Side-chain replacements in a minibinder against a bacterial nuclear transport factor 2 family protein

The target was a bacterial protein of the nuclear transport factor 2 family.

Target sequence: MSKIEDDAACRDLAIRALRALDERDYDHVAASFDSDGIWERGGVELTGPAAVKGALEKRPPDLETRHITSNMTVDFTSNDLATVRYNLLAYAQTATQAYHLHAIFDATDQVLRDGECWRFSRRSVVASFATLG

Starting binder sequence: MSEKAKNWLKELLRFSILDVKKAEEEFEKFLEKNPEIPEEEIEELKEIFGKFFEYLYKKLKEGEVEYYTPEKEEVLKEMIKELEKI

Computed backbone of the complex, before any changes:
Amino acid sequence: MSKIEDDAACRDLAIRALRALDERDYDHVAASFDSDGIWERGGVELTGPAAVKGALEKRPPDLETRHITSNMTVDFTSNDLATVRYNLLAYAQTATQAYHLHAIFDATDQVLRDGECWRFSRRSVVASFATLG
Amino acid sequence: MSEKAKNWLKELLRFSILDVKKAEEEFEKFLEKNPEIPEEEIEELKEIFGKFFEYLYKKLKEGEVEYYTPEKEEVLKEMIKELEKI
Repeated sequence: MSKIEDDAACRDLAIRALRALDERDYDHVAASFDSDGIWERGGVELTGPAAVKGALEKRPPDLETRHITSNMTVDFTSNDLATVRYNLLAYAQTATQAYHLHAIFDATDQVLRDGECWRFSRRSVVASFATLG
Repeated sequence: MSEKAKNWLKELLRFSILDVKKAEEEFEKFLEKNPEIPEEEIEELKEIFGKFFEYLYKKLKEGEVEYYTPEKEEVLKEMIKELEKI
């Protein structure tokens, strides 16, 4: 597969996993992770597709989200390893609260080639906070 | 402690829900940059933020993936109320 095709595949992995999350397709989200893949938030790790799916199934039924990516880059360290970086804008809505910007994250996805596919080896986010001026 | 600093600390409590690790880092920086705050107030701040960080880490370790929940909003309101007493 060409470098252009690999670049597109890495971007597509990240984007489709976020779309799947917003569509509540948790099987797709979980399958996006390698068997030892890590979803890290606040320094706490969930390891493996089953842990990811189990956590997502606890999401409130009235929560609606939209995850928007921007400024996405892909950097390859080998033919089989890459890092996808982007700004992640998370919008959320509930039964009592209209859509609003929930958070802006700096997102980092470490991805690895698994046969004809790419999968997350590690997916993490860091939120932005203004320092006291 | 100034009103500006107190308002910033309230925002940091709310922000902690999004990223407790980053919030801890910012809280430590705040303490380092403001050594003139009375020690009694520093200890009260450490207790408030410590309780809230411990609560948030517990929720994360239990696998809660949602940032804002009604329970977290209630706990946050309690922490802000305690902060306002300082």

All structures and binding outcomes described here were computed, not measured.

The first mutant combined F15Y and Y67H. Phe15, in the binder's first helix, lay against target Ala127, Ser128 and Phe129, while binder loop residue Tyr67 hydrogen-bonded to target Arg41 and touched His102 and Phe105. Predicted affinity was about the same, so the starting design remained the parent sequence. Tyr15 added a hydrogen bond to the target backbone at Ala127, but His67 made only faint contact, so a gain and a loss may have cancelled.

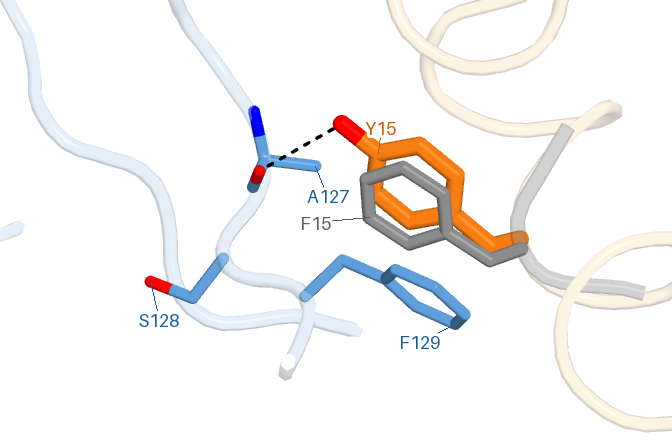
F15Y beside target Ala127, Ser128 and Phe129, with the old side chain gray, the new one orange and target residues blue. Dashes in these pictures mark polar contacts in a single prediction; the text follows the consensus of the predictions, so the two can differ.

E62Q changed a third-helix glutamate whose backbone hydrogen-bonded to target Lys58. The mutant came out level in the prediction and was not kept. Gln62 made the same bond, which presumably needed no side-chain charge.

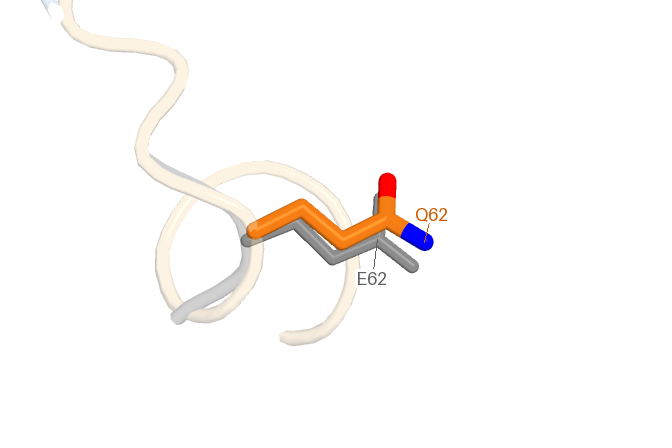
E62Q, with no target residue near enough to be drawn.

W8F replaced a first-helix tryptophan that touched target Phe129, Thr131 and Leu132 and hydrogen-bonded to the Ala130 backbone. Predicted affinity held steady, and the parent sequence stayed. Phe8 retained only Phe129 and Thr131, suggesting that the hydrogen bond and the Leu132 contact were dispensable.

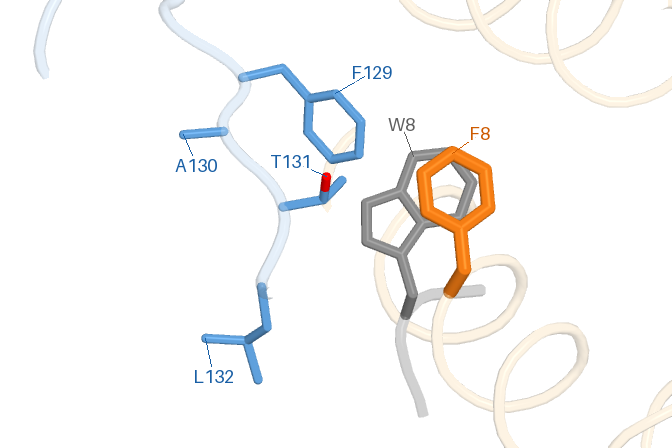
W8F with target Phe129, Ala130, Thr131 and Leu132.

V65I enlarged a loop valine that sat among target Trp39, Ala55, Leu56 and Arg59, its backbone bonded to Arg41. The mutant was predicted to bind about equally well and was set aside. Ile65 preserved these contacts and also leaned on Arg41, so the site apparently accepted an extra carbon without rewarding it.

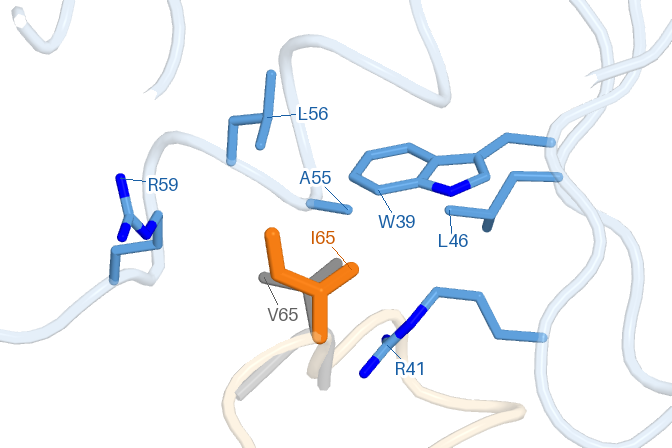
V65I among target Trp39, Arg41, Ala55, Leu56 and Arg59.

E66T removed a loop glutamate that formed a salt bridge with target Arg59 and touched Pro60 and Leu63. Predicted affinity increased, and this mutant became the parent sequence. Thr66 only grazed target Arg41 and His102, while binder Tyr57 gained contact with target Val44. The contacts did not readily explain the gain, though a short, neutral side chain may have let the loop settle better.

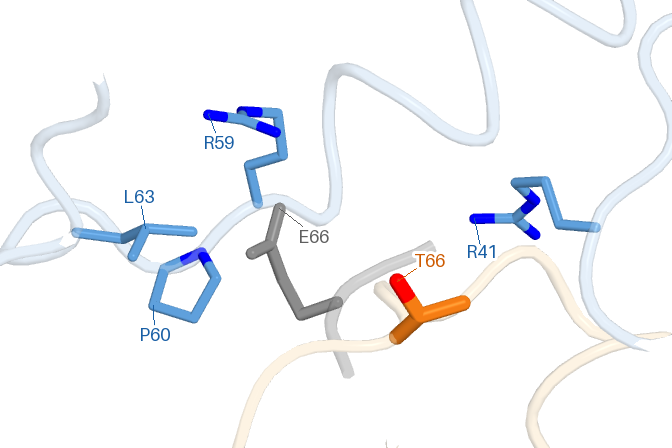
E66T with target Arg41, Arg59, Pro60 and Leu63.

D19N was paired with T66E. Asp19, in the loop after the binder's first helix, hydrogen-bonded to the target backbone at Ala127, and Thr66 skimmed target Arg41 and His102. The pair came out behind in the prediction and was dropped. Asn19 lost the hydrogen bond, while Glu66 regained its salt bridge. Undoing the favorable E66T probably accounted for at least part of the decline.

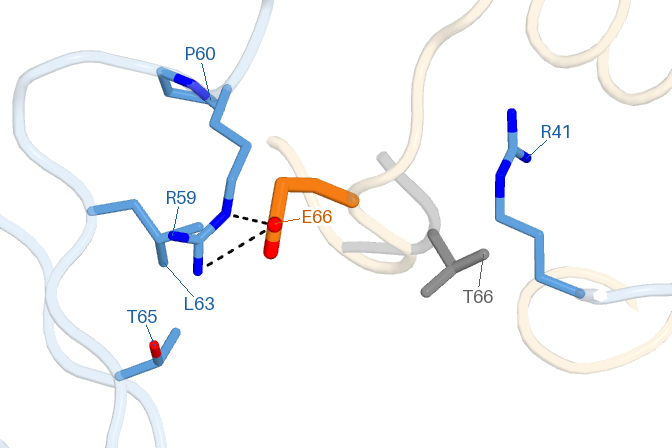
T66E with target Arg41, Arg59, Pro60, Leu63 and Thr65.

D19V altered only that aspartate, the partner of target Ala127. This mutant was predicted to bind far more weakly and was discarded. No reliable bound arrangement emerged. Valine's side chain cannot hydrogen-bond, so the loss of a polar anchor was a likely cause.

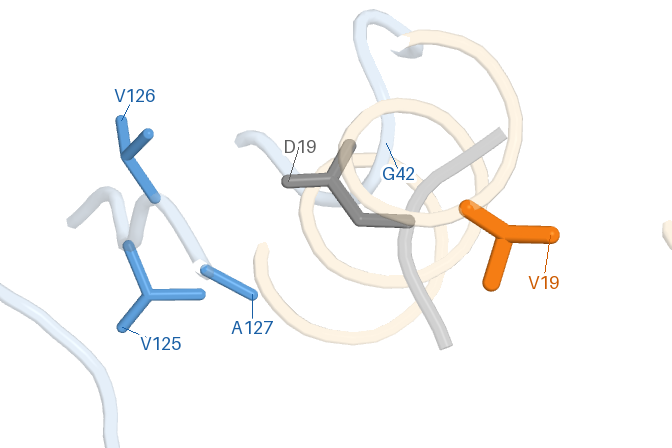
D19V laid onto the parent's pose, near target Gly42, Val125, Val126 and Ala127.

E11R and E26K reversed charges in the first and second helices. Both glutamates touched target Phe129, and Glu26 hydrogen-bonded to target Thr131. Predicted affinity hardly moved, and neither replacement was kept. Lys26 stayed against Phe129 without the Thr131 bond, while Arg11 made only glancing contact. Neither negative charge seemed essential.

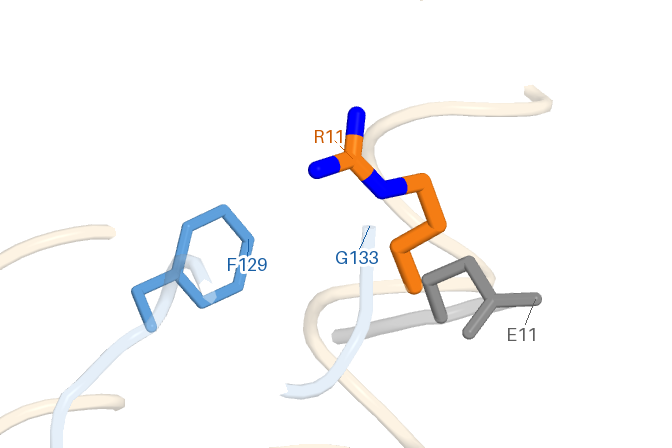
E11R with target Phe129 and Gly133.

W8F was next combined with E11L, at two first-helix positions that both touched target Phe129. The prediction showed little difference, leaving the parent sequence in place. Phe8 and Leu11 each still met Phe129, consistent with that ring mainly needing nonpolar surface around it.

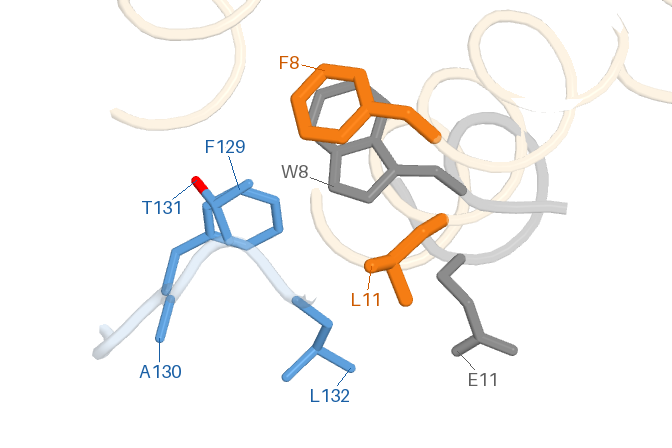
W8F and E11L with target Phe129, Ala130, Thr131 and Leu132.

D19N and T66P changed the aspartate bonded to target Ala127 and the threonine near target Arg41. Predicted affinity decreased, and both were rejected. Asn19 and Pro66 each touched target Gly42, and Pro66 also met Arg41, but the Ala127 bond was gone. That loss fitted the other results at position 19, although proline's rigidity may also have mattered.

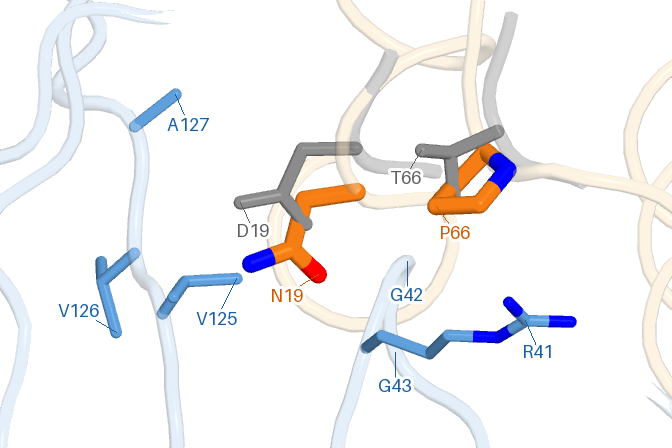
D19N and T66P with target Arg41, Gly42, Val126 and Ala127.

L12F came with Y67K. First-helix Leu12 touched target Phe129, while Tyr67 in this parent sequence lay against target Leu63, Thr65, Ala92 and His102 and hydrogen-bonded to the target's His67. The mutant fell far behind in the prediction and was dropped. It could not be placed reliably on the target. Lysine may have been a poor substitute for a broad ring, or Phe12 may have crowded its site.

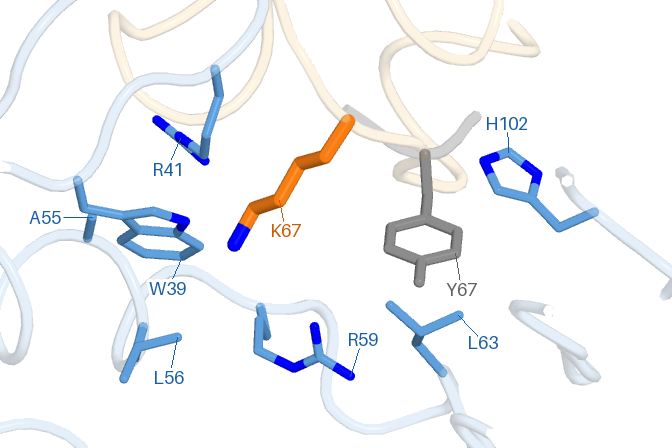
Y67K laid onto the parent's pose, near target Trp39, Arg41, Arg59, Leu63 and His102.

L60F and Y67R replaced a third-helix leucine resting on target Val44 and the same tyrosine beside target Leu63 and His102. Predicted affinity decreased sharply, so the parent sequence stood. Again there was no trustworthy complex to inspect. The similar results with lysine and arginine suggested that positive charge suited position 67 poorly, perhaps because of nearby target arginines, but neither was tested alone.

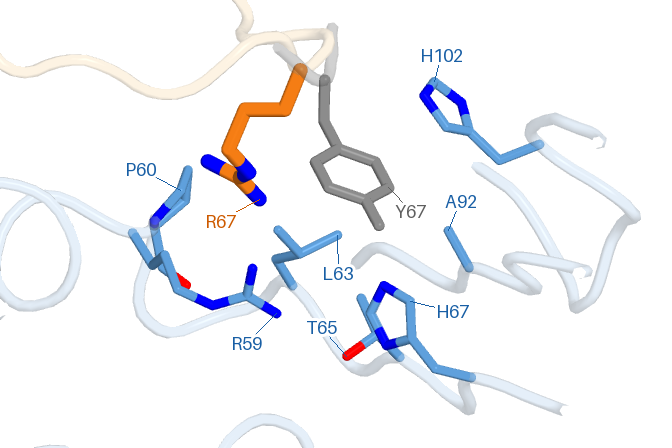
Y67R laid onto the parent's pose, near target Arg59, Leu63, Thr65, His67 and His102.

A5E and E64D changed a first-helix alanine at the fringe of target Leu132 and a loop glutamate whose backbone bonded to target Arg41. The mutant was predicted to bind more tightly and became the parent sequence. Both positions kept their contacts, while binder Leu60 regained Arg41 and the binder's Thr66 backbone bonded to target His102. A small loop adjustment was plausible, but neither replacement could be credited separately.

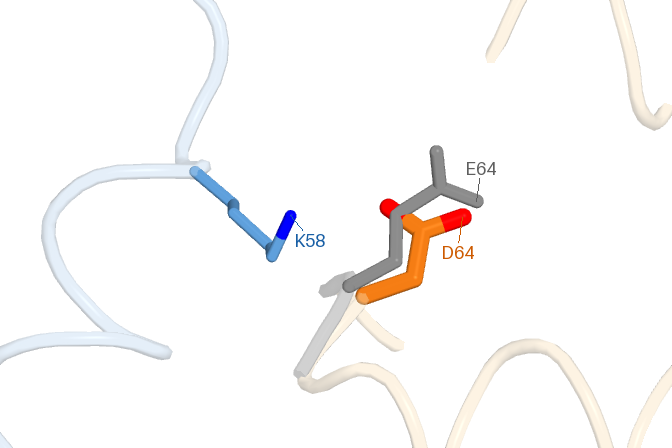
E64D with target Lys58.

W8F was then joined by K61Y. Trp8 touched target Phe129 and Leu132 and bonded to Ala130, while third-helix Lys61 rested on target Val44. This mutant was predicted to bind worse and was not retained. Phe8 met Phe129 and Thr131, and Tyr61 still touched Val44. The earlier neutrality of W8F cast suspicion on K61Y, though the contacts offered no clear cause.

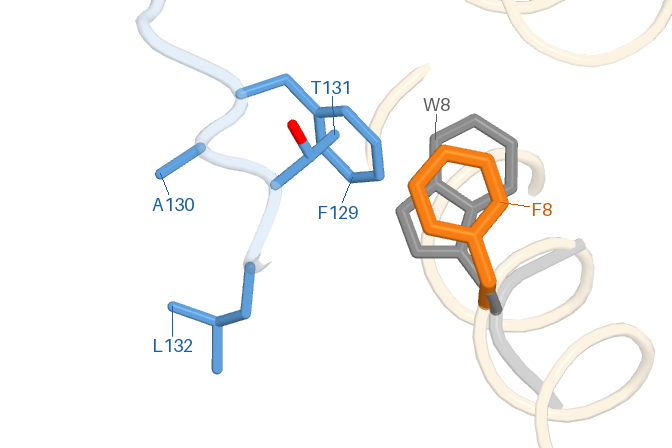
W8F with target Phe129, Ala130, Thr131 and Leu132.

W8Y and Y68P replaced that tryptophan beside target Phe129 and a loop tyrosine lying on target His102. The pair came out ahead in the prediction and was carried forward. Tyr8 touched target Phe129 and Thr131, and Pro68 scarcely reached His102. Binder Leu18 gained target Phe105 and Ala127, and binder Glu26 gained Phe129, so the benefit may have come from better seating elsewhere, through either replacement or both.

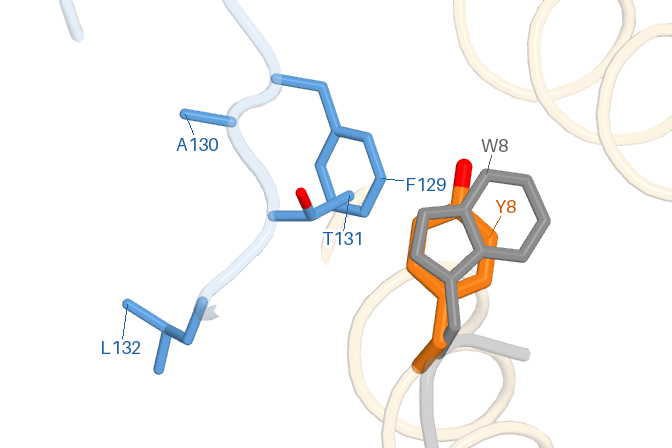
W8Y with target Phe129, Ala130, Thr131 and Leu132.

V20H and V65Q exchanged two valines, one in the second helix against target Gly42 and one in the loop against target Lys58 and Arg59. The mutant was predicted to bind far worse and was discarded. His20 and Gln65 formed hydrogen bonds to the target backbone at Gly42 and Ala55, respectively. These perhaps failed to repay the cost of stripping water from larger, polar side chains.

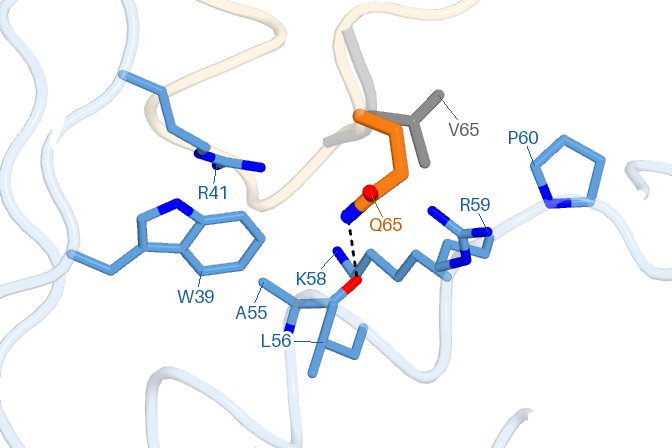
V65Q among target Trp39, Arg41, Ala55, Lys58 and Arg59.

K21R was combined with T66E. Second-helix Lys21 lay across target Gly42 and Gly43, and Thr66 lightly brushed target Arg41 and His102. Predicted affinity decreased greatly, and the parent sequence was retained. Arg21 kept only Gly43, while Glu66 formed a salt bridge with Arg41. Glutamate again seemed unsuited to position 66, although K21R may have shared the blame.

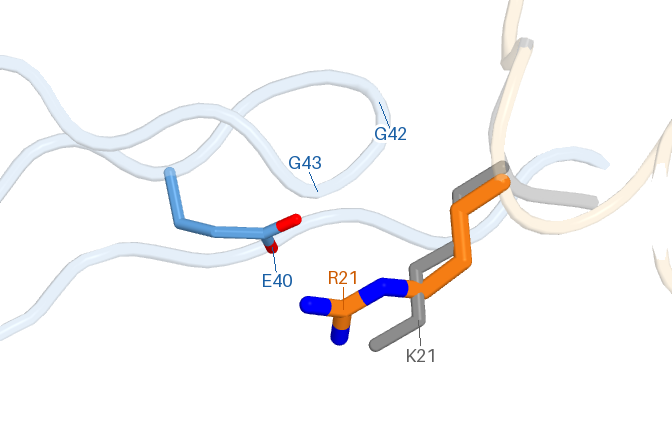
K21R with target Glu40, Gly42 and Gly43.

The best design overall carried A5E, W8Y, E64D, E66T and Y68P, and was predicted to bind far more tightly than the starting binder.

Final binder sequence: MSEKEKNYLKELLRFSILDVKKAEEEFEKFLEKNPEIPEEEIEELKEIFGKFFEYLYKKLKEGDVTYPTPEKEEVLKEMIKELEKI

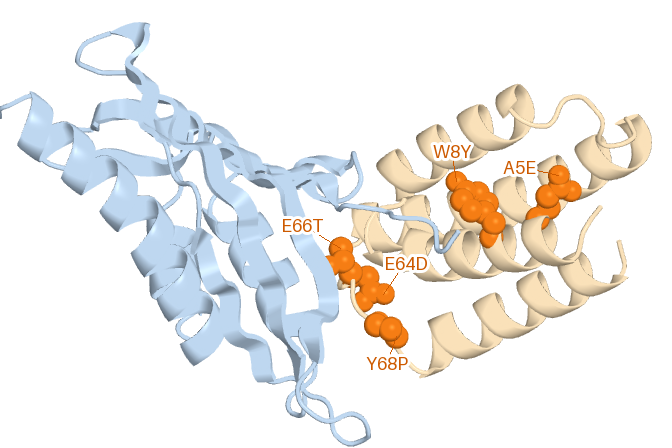
The final complex, with the target pale blue, the binder pale orange and side chains that differ from the start as orange spheres.

The predictions favored a binder that covered target Phe129 and its neighbors with aromatic and nonpolar side chains: a ring at position 8, along with Leu12 and Phe15. Binder Leu18 extended this surface to target His102, Ala103 and Phe105, and Asp19 supplied a hydrogen bond to the target backbone at Ala127. Binder Val20, Lys21, Tyr57, Leu60 and Lys61 lined the target from Gly42 to Val44. In the loop after the binder's third helix, the favored pattern was valine or isoleucine at 65, threonine at 66 and tyrosine at 67, where histidine was tolerated alongside F15Y.

The predictions argued most directly against valine at 19 and glutamate at 66, even when the latter formed a salt bridge. Asparagine at 19, lysine or arginine at 67, tyrosine at 61 and larger polar residues at 20 and 65 also appeared worth avoiding, though that evidence came only from paired replacements.